Binder recognition at the edge of a cyanobacterial protein

A phenylalanine near the amino terminus was the only aromatic residue in this site on a putative restriction endonuclease domain-containing protein from Cyanophyceae. It lay on a strand, near aliphatic side chains from another strand and a helix.

The target sequence was: MNTFTIAIPKITPEQFLEICQANQDLRLELTASGEVIIMPPTFPWTGQINSRLNAQLWNWNDRTNLGIVFDSSTGFTLPNSAVRSPDASWVSNERWNSLTETQKKSEFSPIAPDFVIELRSSSDAIKTLREKMQEYIDNGVRLAWLIDPQTKQVEIYRQNQQVEVLNSPDTVNGEDVLPGFVLNLNKIW

The starting design was a 65-residue minibinder: MRLVIITLIISGPDDPDDRSVSRFVLRDPTDEQAAEFVRATRALVDSLRALGFRVEMTVERRDVR

Folding the sequences together gives this model.
């Protein structure tokens, strides 16, 4: 089942939240231009890879206590008004604690994560994912990884830098954004 | 091959001439997949109508070679 896009004229973030609340069985995102994206459920193969990625990020954060890790069911409102649900994400404690309780618990938090992972599934067009990765960086994400199990490639997105492509890497480093984090891909490829 | 095609024509509550057209094609679905696809889309359409959007939804089922 492919991703579907519905253009809705002049939809507001408040209207989008209401649509999501009324359709909790749907995986929805909102583009900056007001398009609603309906995403299919994750197939088990992609889901188990996502679990392995999230577990490693979670374990690093549990040891360091530097921020909060979020799974693929989480939506963030970006500065350009898009609402996106990365497959994995991390927000530093300082930035997370700057939000009100309502912003944390009752909204698609108005914050770009410091770090995101997008995991390419068979239903994802690579061009669309690359545009989404650039959108993250343009909206304040500091480090973003596009992980493609089909090609065994990792694309690394950083602010004001060209995309770096790693071919069949054993590991990927979280750099200064995730100090001491090293993602192990040996159990994924 | 069996196709299920949904076409949505949506306009905002304030401007009926500001319209969008979205077309979705589900290729070779099972009967259960097709029914869930139509149900989920109709639920979304109902949510849009509750917000004051005008939505025209058509569903076409087609067999191709």
């Amino acid at each position: 089942m492919n991703t579907f896009t519905i253009a809705i004229p002049k939809i507001t973030p408040e209207q989008f939240l209401e649509i999501c609340q009324a359709n909790q069985d749907l995986r929805l995102e909102l583009t900056a231009s007001g398009e609603v994206i309906i995403m299919p459920p994750t197939f088990p193969w992609t889901g188990q890879i996502n679990s392995r990625l999230n577990a490693q990020l979670w374990n690093w954060n549990d040891r360091t206590n530097l921020g909060i890790v979020f799974d693929s069911s989480t939506g963030f409102t970006l500065p350009n008004s898009a609402v996106r649900s990365p497959d994995a994400s991390w927000v530093s404690n300082e930035r997370w604690n700057s939000l009100t309780e309502t912003q944390k618990k009752s909204e698609f938090s108005p914050i770009a994560p410091d770090f995101v992972i997008e995991l390419r599934s068979s239903s994802d067009a690579i061009k669309t994912l690359r545009e989404k990765m650039q959108e993250y960086i343009d909206n304040g994400v500091r480090l973003a990884w596009l992980i493609d199990p089909q090609t065994k490639q990792v694309e690394i997105y950083r602010q004001n830098q060209q995309v770096e492509v790693l071919n069949s890497p054993d590991t990927v480093n979280g750099e200064d954004v995730l100090p001491g984090f090293v993602l192990n891909l040996n159990k994924i490829w | 091959m069996r196709l299920v095609i949904i076409t949505l024509i949506i306009s905002g509550p304030d401007d009926p001439d500001d319209r969008s057209v979205s077309r979705f094609v589900l290729r070779d679905p099972t009967d259960e997949q097709a029914a869930e696809f139509v149900r989920a889309t109709r639920a979304l359409v109902d949510s849009l109508r509750a917000l004051g959007f005008r939505v025209e939804m058509t569903v076409e089922r087609r067999d191709v070679r």

Two binder strands met target residues F4 to K10, while a helix and the following loop reached target I19, I38 and their neighbours. All structures and binding changes described here were computed by modelling each variant, and none was measured.

The first trial, S22L, replaced a serine on the binder's second strand that hydrogen-bonded to the backbone of target A7. The variant was a far poorer predicted binder than the start and was dropped. It could not be placed reliably on the target, so its contacts were unknown; leucine may have been too bulky where the strands met.

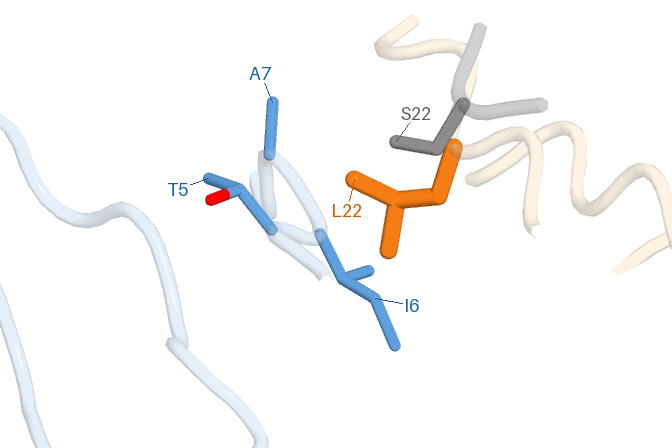
S22L is overlaid on the earlier pose near target T5, I6 and A7, with the old side chain gray, the new one orange and the target blue. Throughout, dashed lines are the polar contacts of just the one model drawn; the discussion ignores those that don't recur across predictions.

On the same strand, F24K replaced a ring that rested against target F4, T5 and I6. This was expected to help greatly, and the variant became the running best. Lysine lay against target N2 and F4 and hydrogen-bonded to the T3 backbone. Binder I6 and L8 also gained contact with target F4, suggesting that the slimmer side chain let the strands settle together.

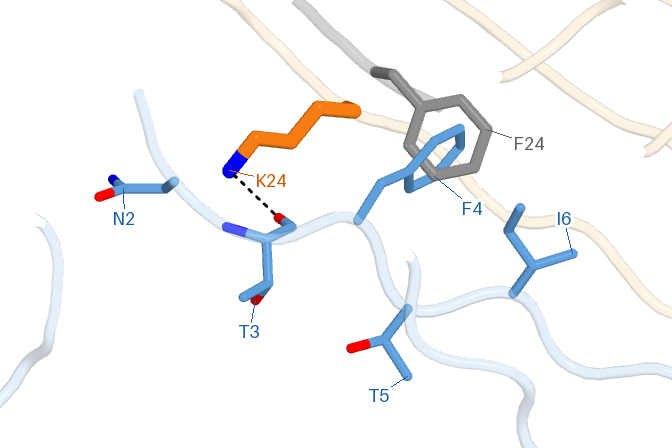
F24K is shown along target N2 to I6.

Next came P13A, in a loop without steady target contact, together with Q33E, A40M and L44V in the helix. Q33 had grazed target M1, A40 had grazed target L26 and I38, and L44 had touched target V36 and I38. The result was a better predicted binder, and all four replacements were kept. M40 now pressed against target L26 and I38, E33 met target M1, and V44 retained target I38. Fuller hydrophobic packing was plausible, though no replacement could be credited alone.

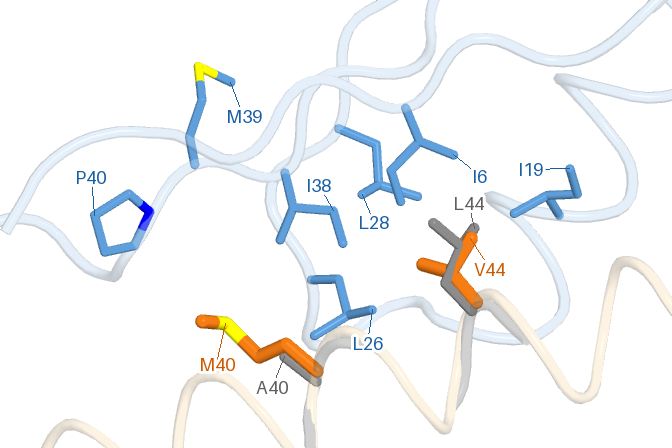
L44V and A40M are shown near target L26, L28 and I38.

The fourth trial combined S20L, E33V, S47V and L48Y. The serines had hydrogen-bonded to the target's A7 backbone and N23, respectively; E33 had touched target M1, and L48 target I8 and I19. The set was expected to hurt badly and was discarded. Tyrosine reached target I6, I11, I19 and V36, but both serine bonds vanished, as did the salt bridge from binder D18 to target K10. The added packing apparently could not repay these polar losses.

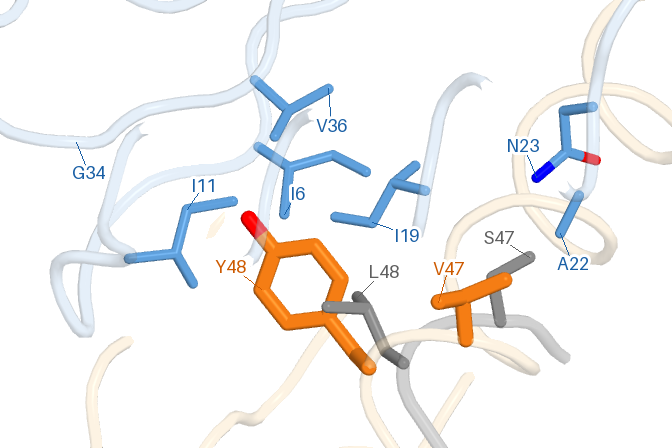
L48Y and S47V are shown among target I6, I11, I19, N23 and V36.

In the helix, M40D and A43S replaced the methionine lying on target L26 and I38 and an alanine that grazed target N23 and L26. Predicted binding hardly changed, and the running best stood. D40 kept only target L26, while S43 hydrogen-bonded to target N23, so a gain may have offset a loss.

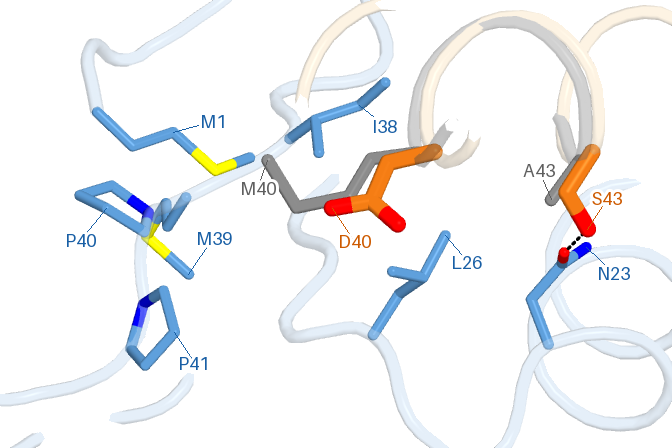
M40D and A43S are shown near target N23, L26 and I38.

F37I removed a helix ring that touched target M1, T3 and F4. It was expected neither to help nor to hurt, and was not kept. Isoleucine reached only target M1, which suggested that phenylalanine's other contacts had contributed little.

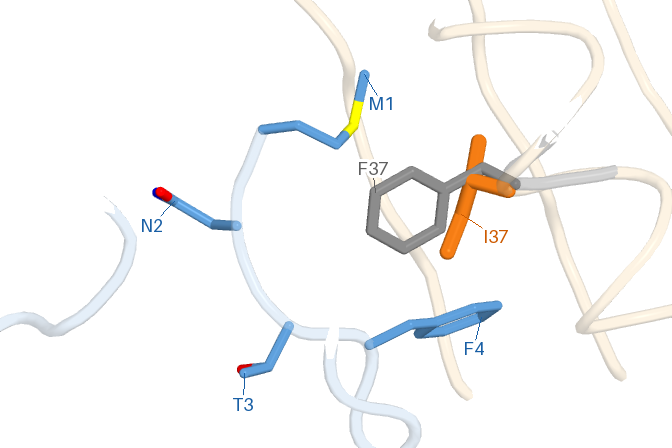
F37I is shown beside target M1 to F4.

F37W then changed that same phenylalanine, alongside E36Q at a position lacking steady target contact. The pair gave a better predicted binder and became the running best. Tryptophan spanned target N2, T3, F4, I38 and P40, and Q36 met target P41. The larger ring probably helped by bridging two target segments, although its effect was not isolated.

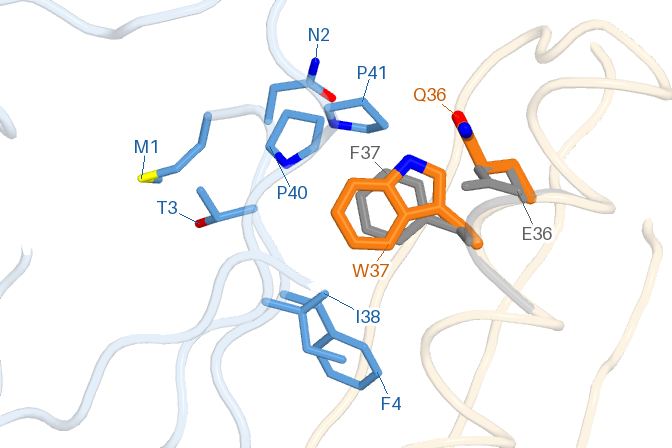
F37W and E36Q are shown with target F4, I38, P40 and P41.

The eighth trial reversed that bridging replacement with W37F and added L48T, at the helix leucine touching target I8 and I19. This poorer predicted binder was set aside. F37 did not reach target I38 or P40, and T48 lost target I19. Either loss of nonpolar contact could have been responsible.

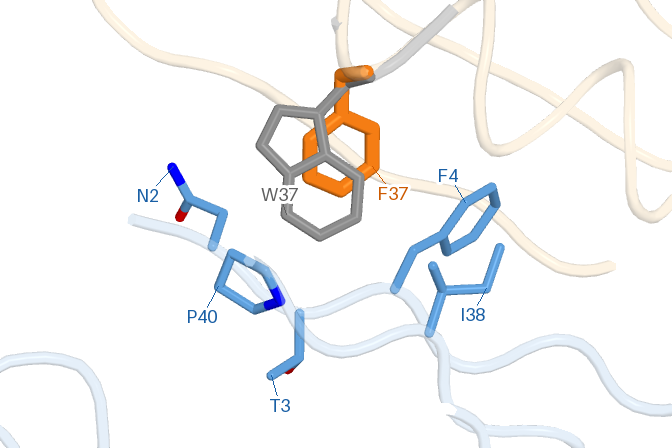
W37F is shown with target N2, T3, F4, I38 and P40.

I10T, D18N, W37Q and F53Y came together. Besides the tryptophan, they replaced two strand residues touching target P9, of which D18 also paired with target K10, and a loop ring on target I8 and Q15. The variant was a far poorer predicted binder and was rejected. T10 and Y53 made new hydrogen bonds, but Q37 only skimmed the target and the salt bridge disappeared. Losing the tryptophan's broad contact was a likely contributor.

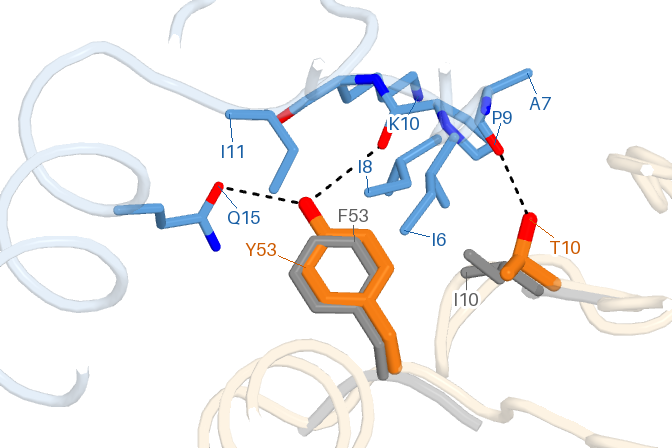
F53Y and I10T are shown near target A7 to I11 and Q15.

D18F and F53T again replaced the aspartate paired with target K10 and the ring on target I8 and Q15. Predicted binding stayed about level, and neither was adopted. F18 covered target I8 and P9, while T53 touched only P9. The new ring may have made up for the one removed.

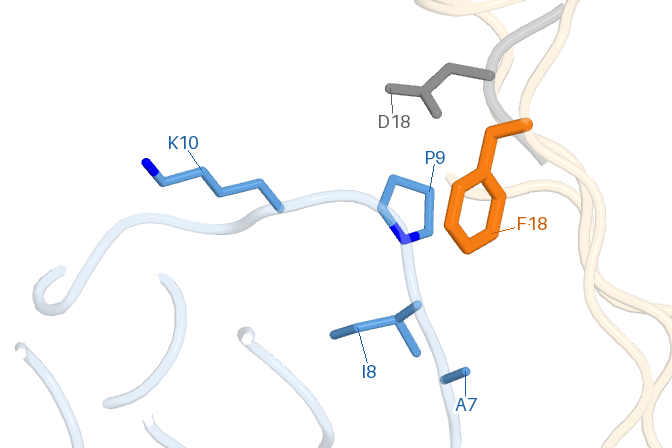
D18F is shown beside target A7 to K10.

D18N removed the same charge, accompanied by R23Q at a strand position that grazed target F4. The variant was a comparable predicted binder, leaving the running best unchanged. N18 still touched target P9, and binder D15 took over the salt bridge to target K10, perhaps compensating.

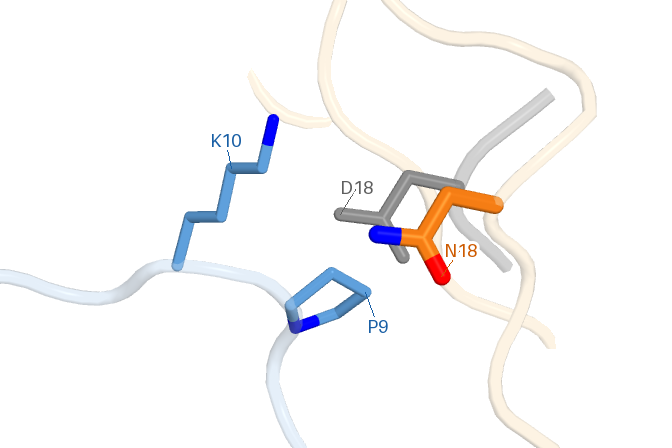
D18N is shown with target P9 and K10.

S20F and K24Y put rings at two strand positions that had hydrogen-bonded to the target backbone, at A7 and T3 respectively. Together they were expected to hurt, and were dropped. F20 lay along target A7 to P9 and Y24 against target T3 and F4, but both bonds were gone. This strand seemed to need close polar pairing more than extra bulk.

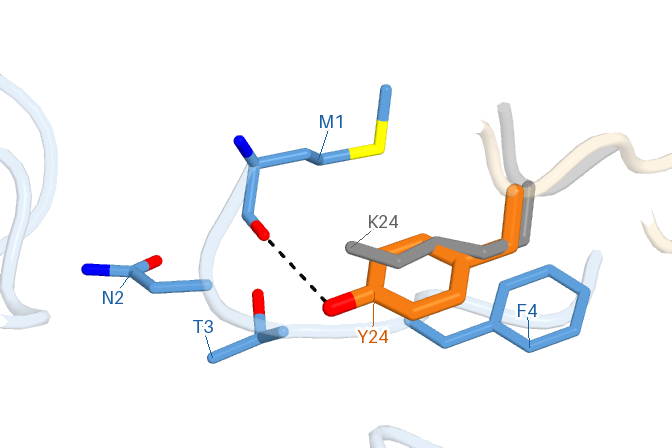
K24Y is shown beside target M1 to F4.

In the helix, Q36M and L51Q changed the glutamine on target P41 and a leucine against target Q15, E18 and I19. No appreciable effect on binding was predicted, and neither was retained. M36 kept its proline contact. Q51 lost target I19 but hydrogen-bonded to E18, possibly an even exchange.

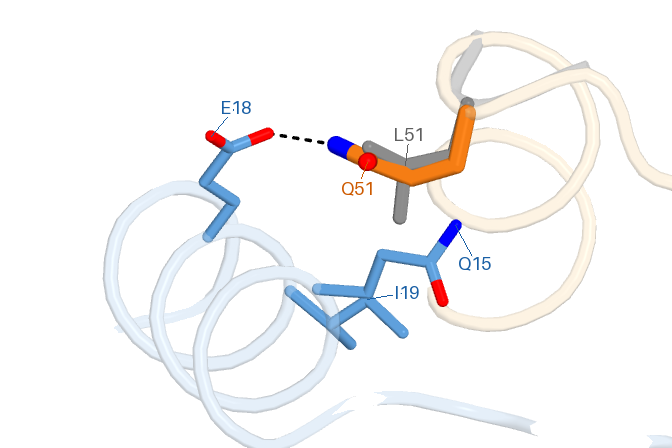
L51Q is shown with target Q15, E18 and I19.

Q36M was then tried alone at the same contact with target P41. It left predicted binding much as before, and glutamine stayed. Methionine also touched the proline, implying that the amide was not needed.

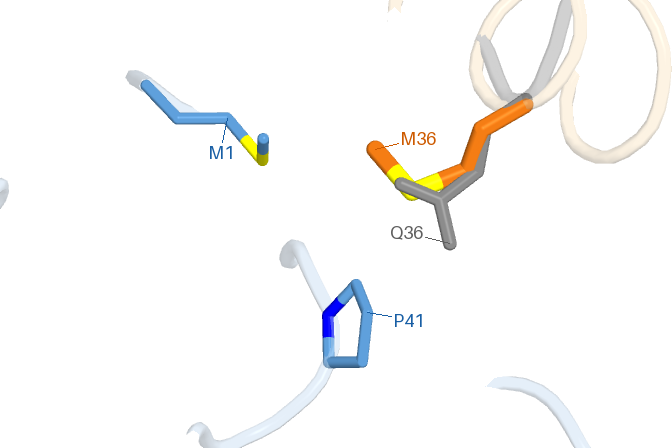
Q36M is shown with target M1 and P41.

F53L exchanged the loop ring on target I8 and Q15 for a branched side chain. The replacement was expected to hurt and was not kept. Leucine only brushed target P9 and I11, and binder I10, D18 and L48 each lost a contact. With no substitute ring nearby, this end of the interface may have loosened.

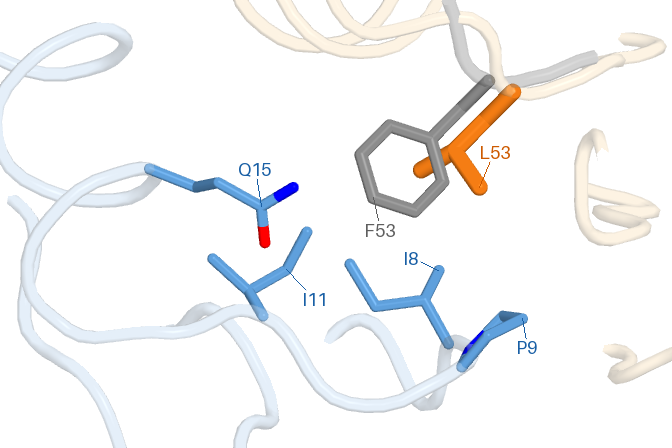
F53L is shown among target I8, P9, I11 and Q15.

Another trial combined S11A, Q36L, V44I and F53W, whose original residues had met target P9 (marginally), P41, I38, and I8 and Q15, respectively. The variant was about as good a predicted binder as the running best, which stood. I44 added target L26 and L28, and W53 added target I11 and a hydrogen bond to the P9 backbone. Contacts lost by binder D18 and L48 may have cancelled these gains.

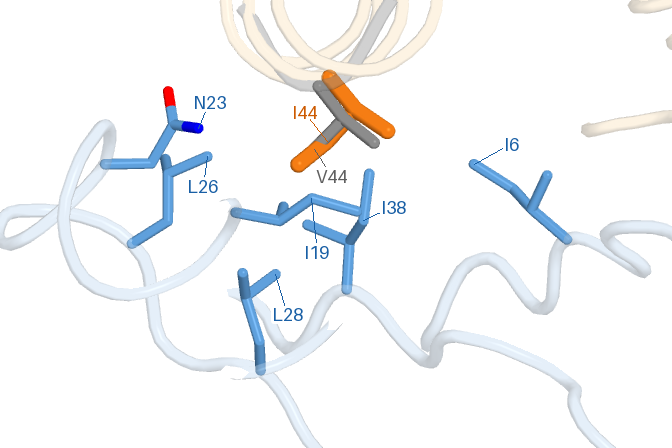
V44I is shown near target L26, L28 and I38.

I10V shortened a first-strand residue on target P9, while A43L enlarged the helix alanine just reaching target N23 and L26. The pair was expected to make little difference and was not carried forward. V10 touched target I8 and P9, and L43 met target L26, but binder S20 lost its bond to the target backbone, perhaps balancing the added packing.

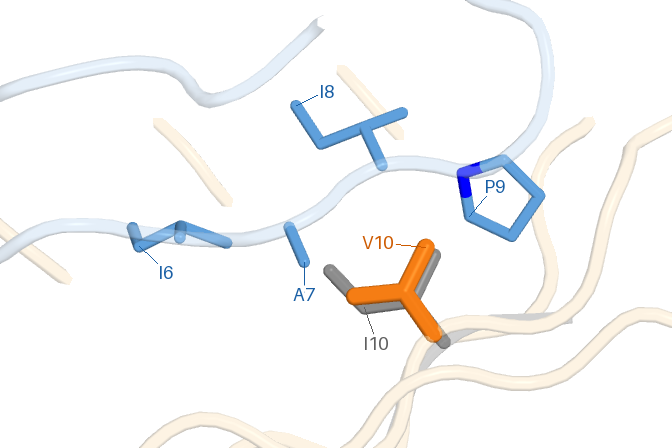
I10V is shown along target I6 to P9.

A43E placed a charge at that same lightly engaged position. Predicted binding was essentially unchanged, and alanine remained. Glutamate sat near the like-charged target D25; the contacts did not explain why this carried no evident penalty.

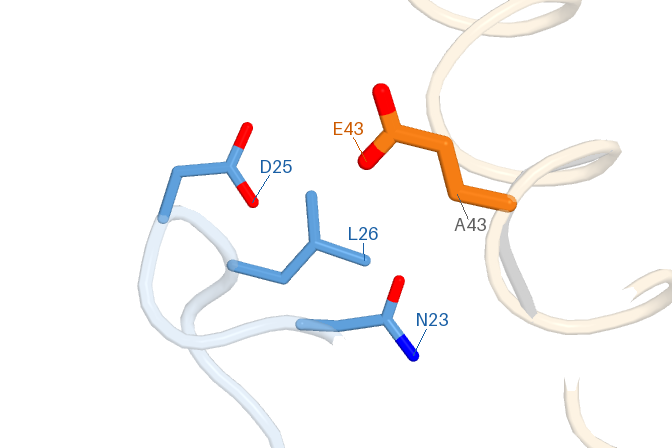
A43E is shown with target N23, D25 and L26.

The best design overall came from the seventh trial. It carried P13A, F24K, Q33E, E36Q, F37W, A40M and L44V, and was a far better predicted binder than the start, with a confidently modelled interface.

Its sequence was: MRLVIITLIISGADDPDDRSVSRKVLRDPTDEEAAQWVRMTRAVVDSLRALGFRVEMTVERRDVR

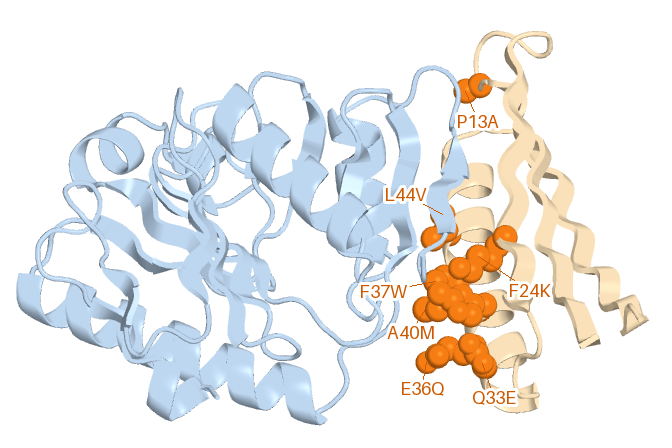
The whole final complex is shown with the target pale blue, the binder pale orange and side chains that differ from the start as orange spheres.

The predictions favored a binder strand hydrogen-bonded to the target backbone, with small serines at binder positions 20 and 22 and lysine rather than a ring at 24. They favored surrounding target F4 with binder I6, L8, K24 and W37, the tryptophan also reaching target I38 and P40. Along the binder helix, the preferred design placed nonpolar M40, V44 and L48 on the target's aliphatic surface and paired S47 with target N23, although these residues were only tested in combination. An aromatic ring near target I8, supplied by binder position 53 or possibly 18, was also preferred.

Binder positions 36, 43 and 51 tolerated varied chemistry, and extra contacts alone did not ensure better predicted binding. The predictions disfavored leucine at binder position 22 or 53, and combinations that put bulk at 20, shrank the tryptophan at 37 or replaced the leucine at 48.